Changing a nanobody against the lipid A acyltransferase PagP

The target is the lipid A acyltransferase PagP from Bordetella bronchiseptica.

Target sequence: CDGWPSWARGACQRVDQIWNEGGNDLYLTGYSWHNRAMYSSDKIRSFNELAWGGGLGKSIYDEDGDWQGLYAMAFLDSHSDIEPIAGYGFQKIGRIGADTRLGIGYTVFLTSRSDIMSRVPFPGILPLVSAGYRDATLYATYIPGGKGNGNVLFMFGRWEF

Starting nanobody: EVQLVESGGGVVQPGRSLRLSCAASGFKFNKSWMSWVRQAPGKGLEWIGDIKTKGPTQYNPSLKSLVTISRDDSTNTLYLQMNSLRAEDTAIYYCAKADRRRHGRFDLWGKGTLVTVSS

Co-folded model of the target and the binder:
Amino acid sequence: CDGWPSWARGACQRVDQIWNEGGNDLYLTGYSWHNRAMYSSDKIRSFNELAWGGGLGKSIYDEDGDWQGLYAMAFLDSHSDIEPIAGYGFQKIGRIGADTRLGIGYTVFLTSRSDIMSRVPFPGILPLVSAGYRDATLYATYIPGGKGNGNVLFMFGRWEF
Amino acid sequence: EVQLVESGGGVVQPGRSLRLSCAASGFKFNKSWMSWVRQAPGKGLEWIGDIKTKGPTQYNPSLKSLVTISRDDSTNTLYLQMNSLRAEDTAIYYCAKADRRRHGRFDLWGKGTLVTVSS
Repeated sequence: CDGWPSWARGACQRVDQIWNEGGNDLYLTGYSWHNRAMYSSDKIRSFNELAWGGGLGKSIYDEDGDWQGLYAMAFLDSHSDIEPIAGYGFQKIGRIGADTRLGIGYTVFLTSRSDIMSRVPFPGILPLVSAGYRDATLYATYIPGGKGNGNVLFMFGRWEF
Repeated sequence: EVQLVESGGGVVQPGRSLRLSCAASGFKFNKSWMSWVRQAPGKGLEWIGDIKTKGPTQYNPSLKSLVTISRDDSTNTLYLQMNSLRAEDTAIYYCAKADRRRHGRFDLWGKGTLVTVSS
């Protein structure tokens, strides 16, 4: 991290910490729900909302008790094309019971889609909420957009191992 | 060398207060999340609360009004203040060090200290 600008050095150090000190994560993806109010019924019928996929990652619970992780996943998008994604996630965590937690935060990522720039990778940021029980966490995010584009609820799971 | 040692337990009358201590050694206490957990006779483990290096202390909602967790990083000591004790608070009280890799897991436990609330 020594060659990084001062504004980026903290982020580099955190990534290094996650990689070297972090625990292991298994990700399983499964569902994308398209907002029925923003799409025609014909277009909804053309979508694949079963977003099969998975991935691996490393993560820690930081000094404030909040979750920070690095991940790489691949899943089927709404057109049944493979969408690779890699990124960083943050969750501000509140424990609501002995085994349960809730989280709110965001993810910053790079992804590639066959229908966007011929698979040229592009960055993104999305809000991310979570509910966890023991080693399992369910995540949800909403991908905004206009009519006929975006406006998708995407859900996936994480298993700490 | 690496250890947690609880103290301050004993027999107390209902309605009284008790402060438990947990002395830590052999690790960086000031960089560790610490927790209190208890086990009543014949019952499972019940999480009391967590204290982190920064941010708010978190408590089991059913115990929130009865307990206060604090820490003194200069003496490597974790504290549990319990007020208005009742017979159902009779338990072995453990301090534990949180595992930062897995939420809700502990990688170091003390031996426990017995608190008996009896008239």

Every structure and outcome here is computed, so each verdict reflects a prediction and not a laboratory measurement.

The first mutant changes R to T at position 105, in CDR3 (numbering runs sequentially along each chain). In the starting design, which is the template until a mutant outperforms it, R105 forms a salt bridge with target D135. The change is predicted to weaken binding. The mutant cannot be placed reliably on the target, but a short, neutral threonine probably fails to keep the link to D135.

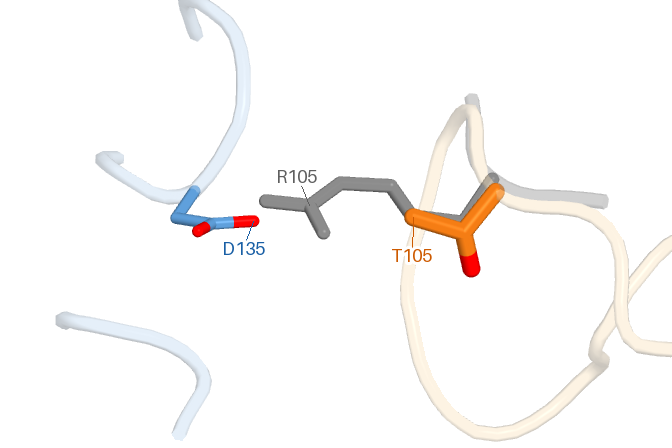
R to T at position 105 near target D135, with the old side chain in gray, the new one in orange and the target in blue. Throughout, dashed lines are the polar contacts of just the one model drawn; only those that persist from model to model count as bonds in the text.

The next change is R to D at position 100, also in CDR3. This arginine hydrogen bonds with the backbone of target Y61 and forms a salt bridge with E63, though it lies near the target's positive R14. Predicted affinity falls sharply relative to the template. No dependable structure emerges, but aspartate would plausibly turn the attraction to E63 into repulsion.

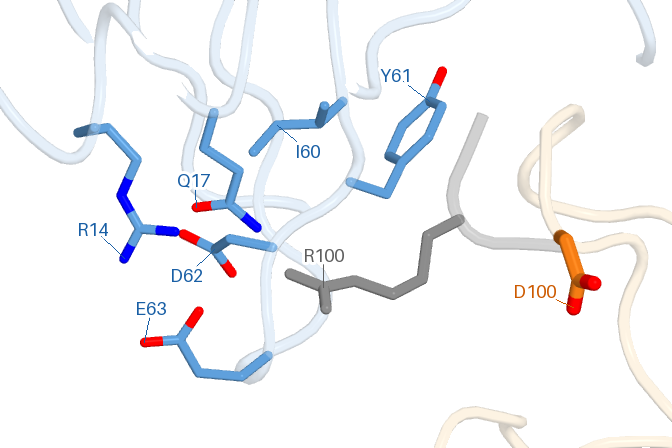
R to D at position 100, with target R14, Y61, D62 and E63.

One mutant combines W to A at position 33, K to S at 54, H to P at 103 and R to D at 105. In the template, W33 rests against target Y61, D62 and G65, K54 against D64, and H103 against Y61, R95 and the target's R101, while R105 pairs with D135. Together the changes greatly weaken modelled binding. The binder's placement is uncertain, and this mutant alone cannot apportion the blame.

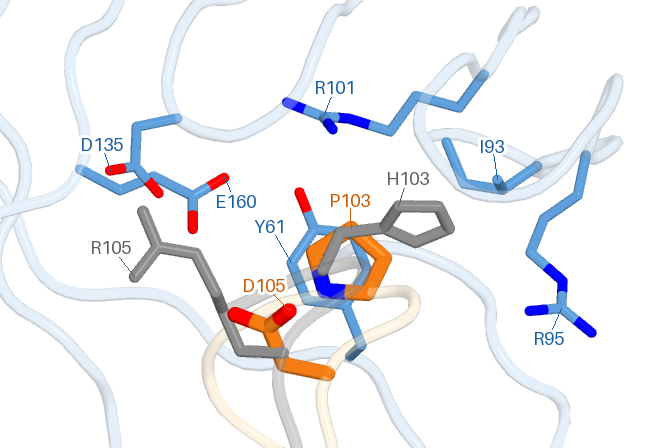
H to P at position 103 and R to D at 105, with target Y61, R95, D135 and E160.

Another set changes K to Q at position 54, R to W at 100, H to E at 103 and R to Y at 105. The old residues touch target sites including Y61, E63, D64, R95 and D135. With these introduced, predicted affinity falls steeply. There are no trustworthy new contacts to read, though removing so much positive charge may suit this largely acidic surface poorly.

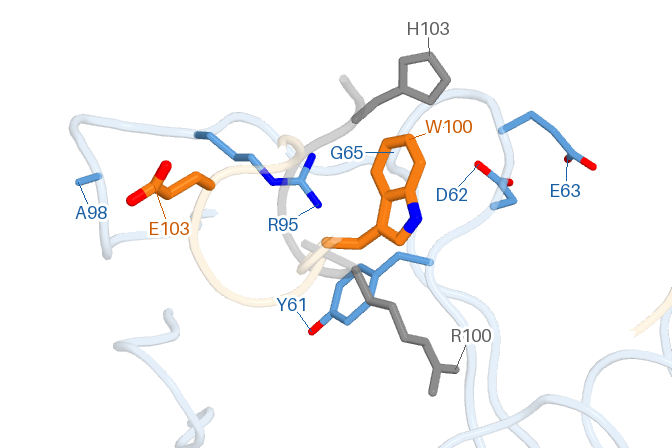
R to W at position 100 and H to E at 103, with the old binder laid onto the new pose near target Y61, E63 and R95.

H to P at position 103 is now made alone. Besides its side-chain contacts, H103 uses its backbone to hydrogen bond with target E160. In the modelled complex, this mutant binds far less favorably than the template. Its pose is unresolved, but proline lacks both the flat imidazole ring and a backbone NH, and it may distort the loop. This change could by itself account for the earlier combination that contained it.

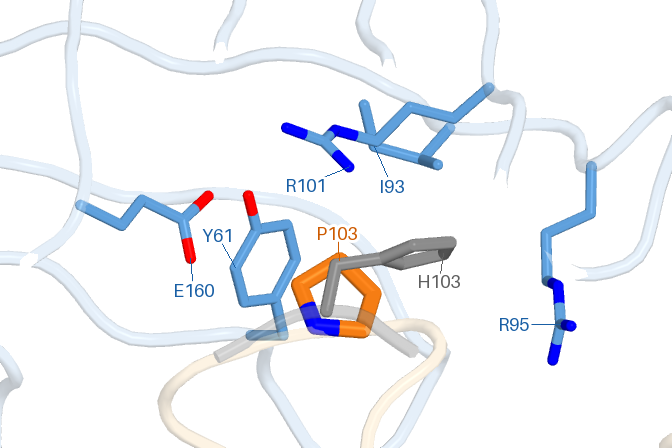
H to P at position 103, among target Y61, I93, R95, R101 and E160.

W to A at position 33, in CDR1, is also made alone. The tryptophan lies against target Y61, D62 and G65 and hydrogen bonds to the D62 backbone. The predicted effect is to leave binding about as it is. Alanine makes no lasting contact, but binder D50, K52 and K54 gain interactions with target R95, I93 and D64, respectively, which may compensate. A residue with many contacts can still be dispensable.

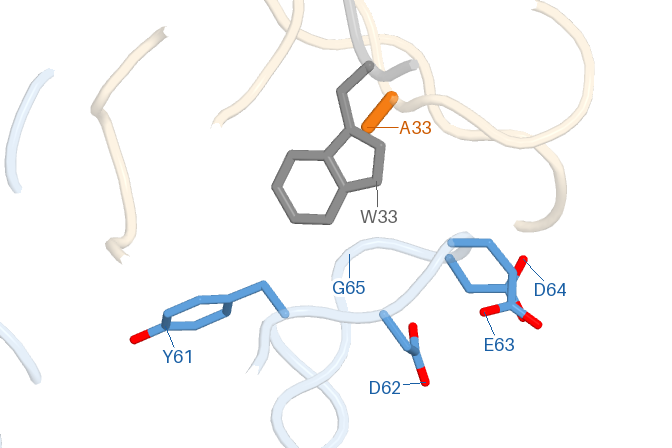
W to A at position 33, beside target Y61 through G65.

R to G at position 100 removes the side chain that pairs with target E63. This weakens predicted binding, though less than aspartate does. The mutant has no reliable pose, but the ordering suggests that losing the arginine is costly and that reversing its charge costs more. Glycine may also loosen the loop.

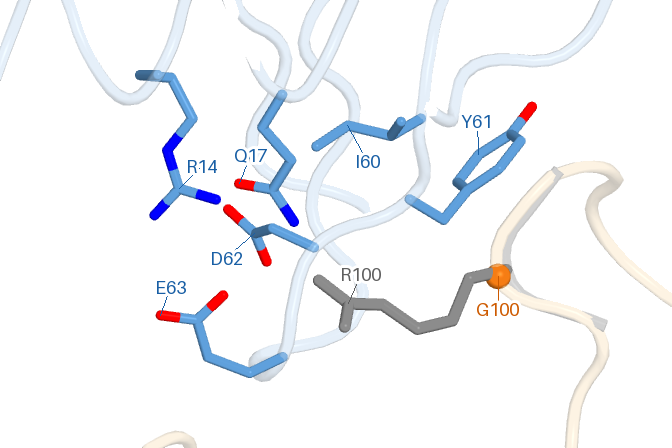
R to G at position 100, with target R14, Y61, D62 and E63.

K to S at position 54, in CDR2, replaces a lysine that leans on target D64. For this mutant, predicted affinity stays about level. Serine hydrogen bonds to D64, while binder T53 loses its bond to the target E63 backbone. The gain and loss may cancel, and the change is not kept.

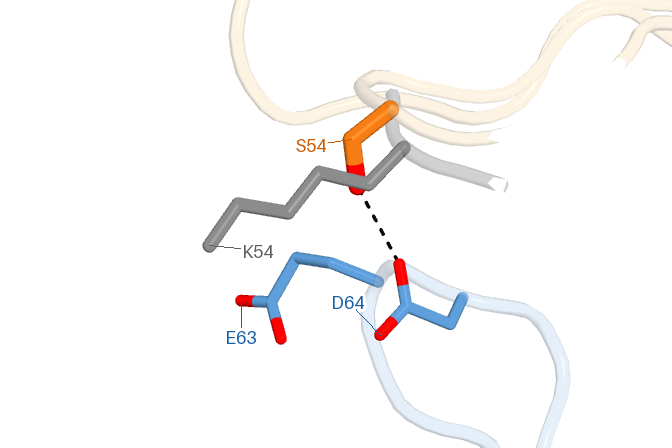
K to S at position 54, beside target E63 and D64.

W to F at position 33 puts a smaller aromatic ring where tryptophan meets target Y61, D62 and G65. This leaves computed binding essentially unchanged. Phenylalanine sits against D64 and G65 and gives up the bond to D62, while several CDR2 contacts rearrange. Like the alanine mutant, it suggests a tolerant position.

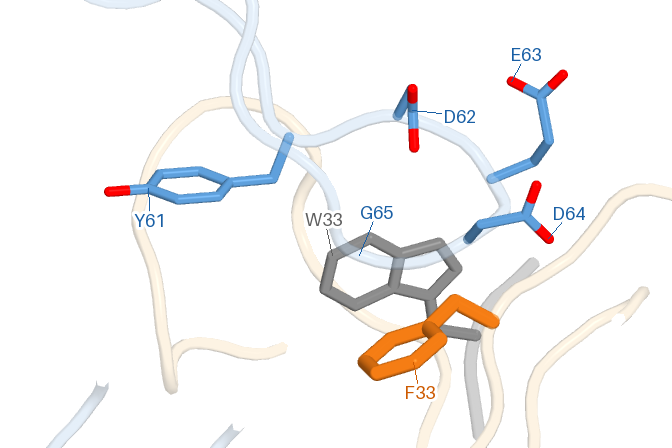
W to F at position 33, beside target Y61 through G65.

The next mutant changes T to Y at position 53, Q to D at 58, R to M at 100 and G to Y at 104. Beforehand, T53 bonds to the target E63 backbone, Q58 grazes I93 through R95, R100 holds Y61 and E63, and G104 just reaches R95. With these introduced, predicted affinity holds roughly steady, so the starting design remains the template.

Y53 now lies against target E63, and D58 only brushes R95. M100 keeps the backbone bond to Y61 and contacts E21 and I60. Y104 meets R134 and hydrogen bonds to D135, while binder R105 and H103 lose their links to D135 and E160. The new contacts may offset the lost ones, but no change is isolated.

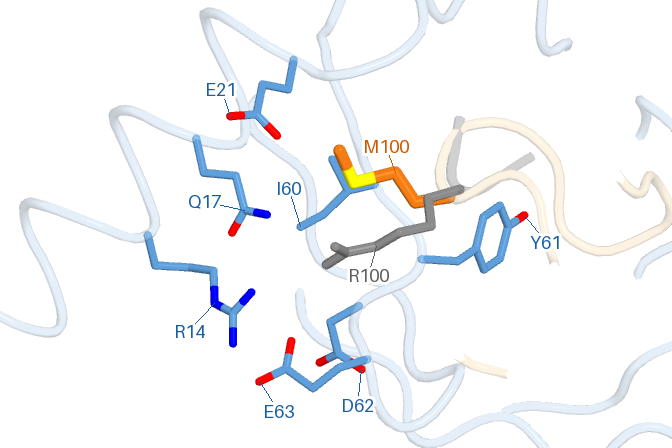
R to M at position 100, with target E21, I60, Y61 and E63.

K to F at position 52 replaces a CDR2 lysine that rests on target D64 and G65. In the modelled complex, this mutant binds more favorably, and it becomes the template. Phenylalanine touches the same residues, while binder Q58 gains a bond to the target R95 backbone and binder P61 meets target I96. The lysine makes no salt bridge here despite the nearby acids, so a rigid ring may simply cover this surface better.

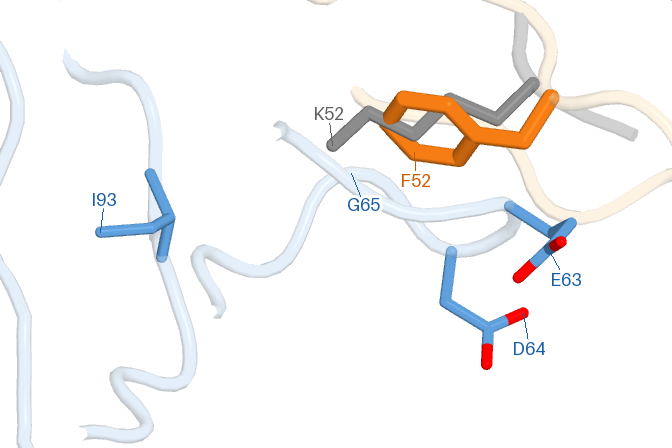
K to F at position 52, with target E63, D64, G65 and I93.

On that template, F to Y at position 106 adds a hydroxyl to a CDR3 residue with no consistent target contact. Its predicted effect is to strengthen binding, and it is carried forward with F52. Y106 hydrogen bonds to target R95. That bond is the likely source of the gain, even though the recently acquired contacts of binder Q58 and P61 disappear.

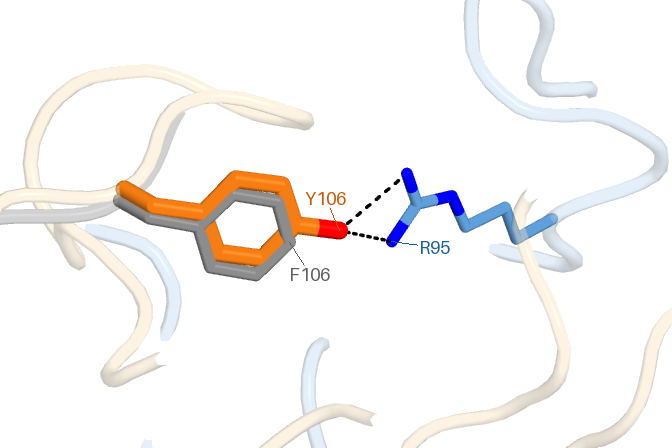
F to Y at position 106, beside target R95.

R to Y at position 100 replaces an arginine that now contacts target D62 as well as Y61 and E63. The change is predicted to weaken binding and is dropped. Tyrosine keeps the backbone-to-backbone bond with Y61 but loses the arginine's other contacts, including the E63 salt bridge. Bulk alone apparently cannot stand in for them.

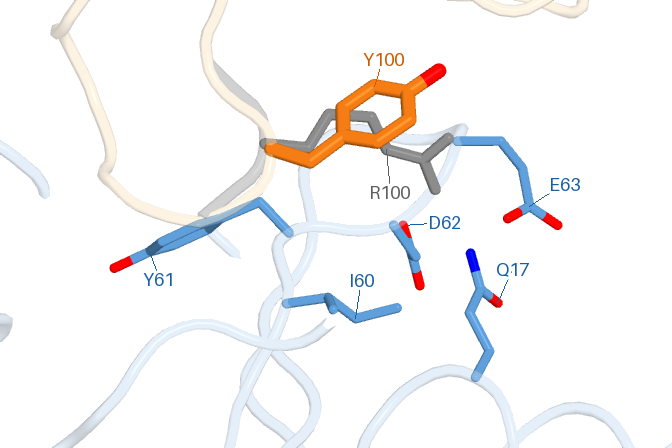
R to Y at position 100, with target I60, Y61, D62 and E63.

P to R at position 56 alters a CDR2 residue that makes no stable contact with the target. Predicted affinity stays about level, and the template is retained. R56 hydrogen bonds to the target D64 backbone, and binder R101 to the target E21 backbone. The contacts do not explain why these additions bring no clear benefit.

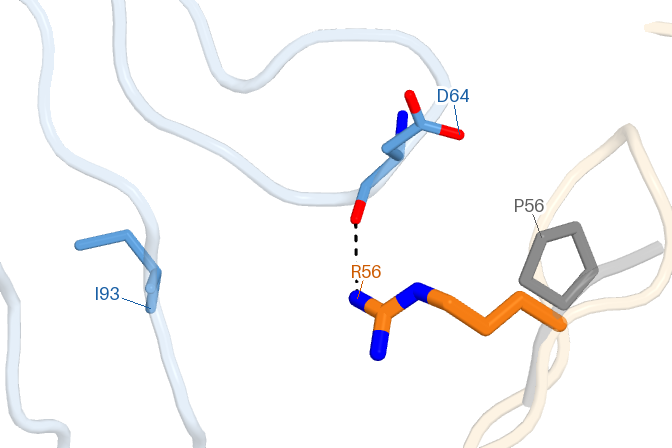
P to R at position 56, with target D64 and I93.

A further mutant combines T to P at position 53, K to S at 54, P to R at 56 and R to Y at 105. In the template, T53 skims target E63, K54 rests against it, P56 is unengaged and R105 pairs with D135. The combination strengthens predicted binding and becomes the template.

P53 sits against target E63, and S54 hydrogen bonds with the E63 backbone and with D64. R56 bonds to the backbones of D64 and I93 and forms a salt bridge with D66, while Y105 lies against D135 and hydrogen bonds to it. S54 and R56 each made little difference alone, so P53 may reshape the loop in their favor. However, neither P53 nor Y105 is tested alone, and the credit belongs to the set.

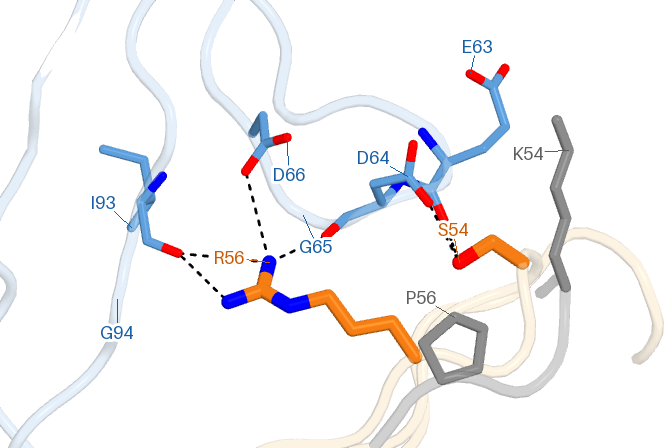
P to R at position 56 and K to S at 54, with target E63, D64, D66 and I93.

This mutant is the best design overall, carrying F52, P53, S54, R56, Y105 and Y106. It is predicted to bind far better than the start, with moderate confidence in the modelled interface.

Final nanobody: EVQLVESGGGVVQPGRSLRLSCAASGFKFNKSWMSWVRQAPGKGLEWIGDIFPSGRTQYNPSLKSLVTISRDDSTNTLYLQMNSLRAEDTAIYYCAKADRRRHGYYDLWGKGTLVTVSS

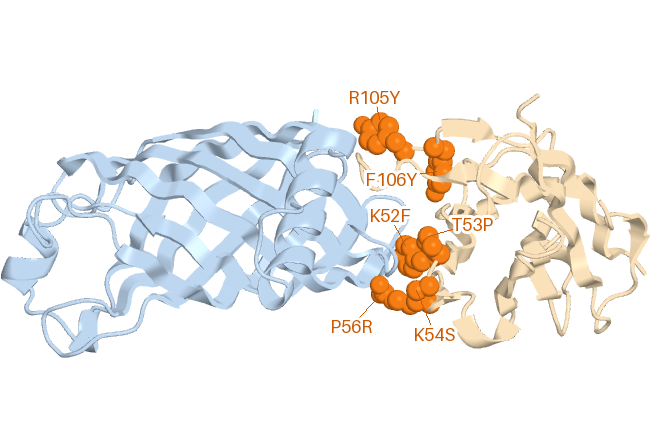
The whole final complex, with the target in pale blue, the binder in pale orange and the side chains that differ from the start as orange spheres.

The predictions favor a binder that holds the target's Y61 to D66 stretch while also engaging its R95 and D135. In CDR3, they favor arginine at 100 to reach target Y61 and E63, histidine at 103 against Y61 and R95, and tyrosine at 106 to offer R95 a hydroxyl. Target D135 appears to need a partner with reach, supplied in the final design by binder Y105 and a salt bridge from R102.

In CDR2, they favor an aromatic ring at 52 over target D64 and G65, and P53, S54 and R56 as a set with Y105. Binder W47 and D50 contact target R95 in both the starting and final designs, but their importance is untested. Position 33 tolerates smaller side chains. The changes to avoid are proline at 103, threonine at 105, and a lone replacement of R100 by glycine, tyrosine or, above all, aspartate.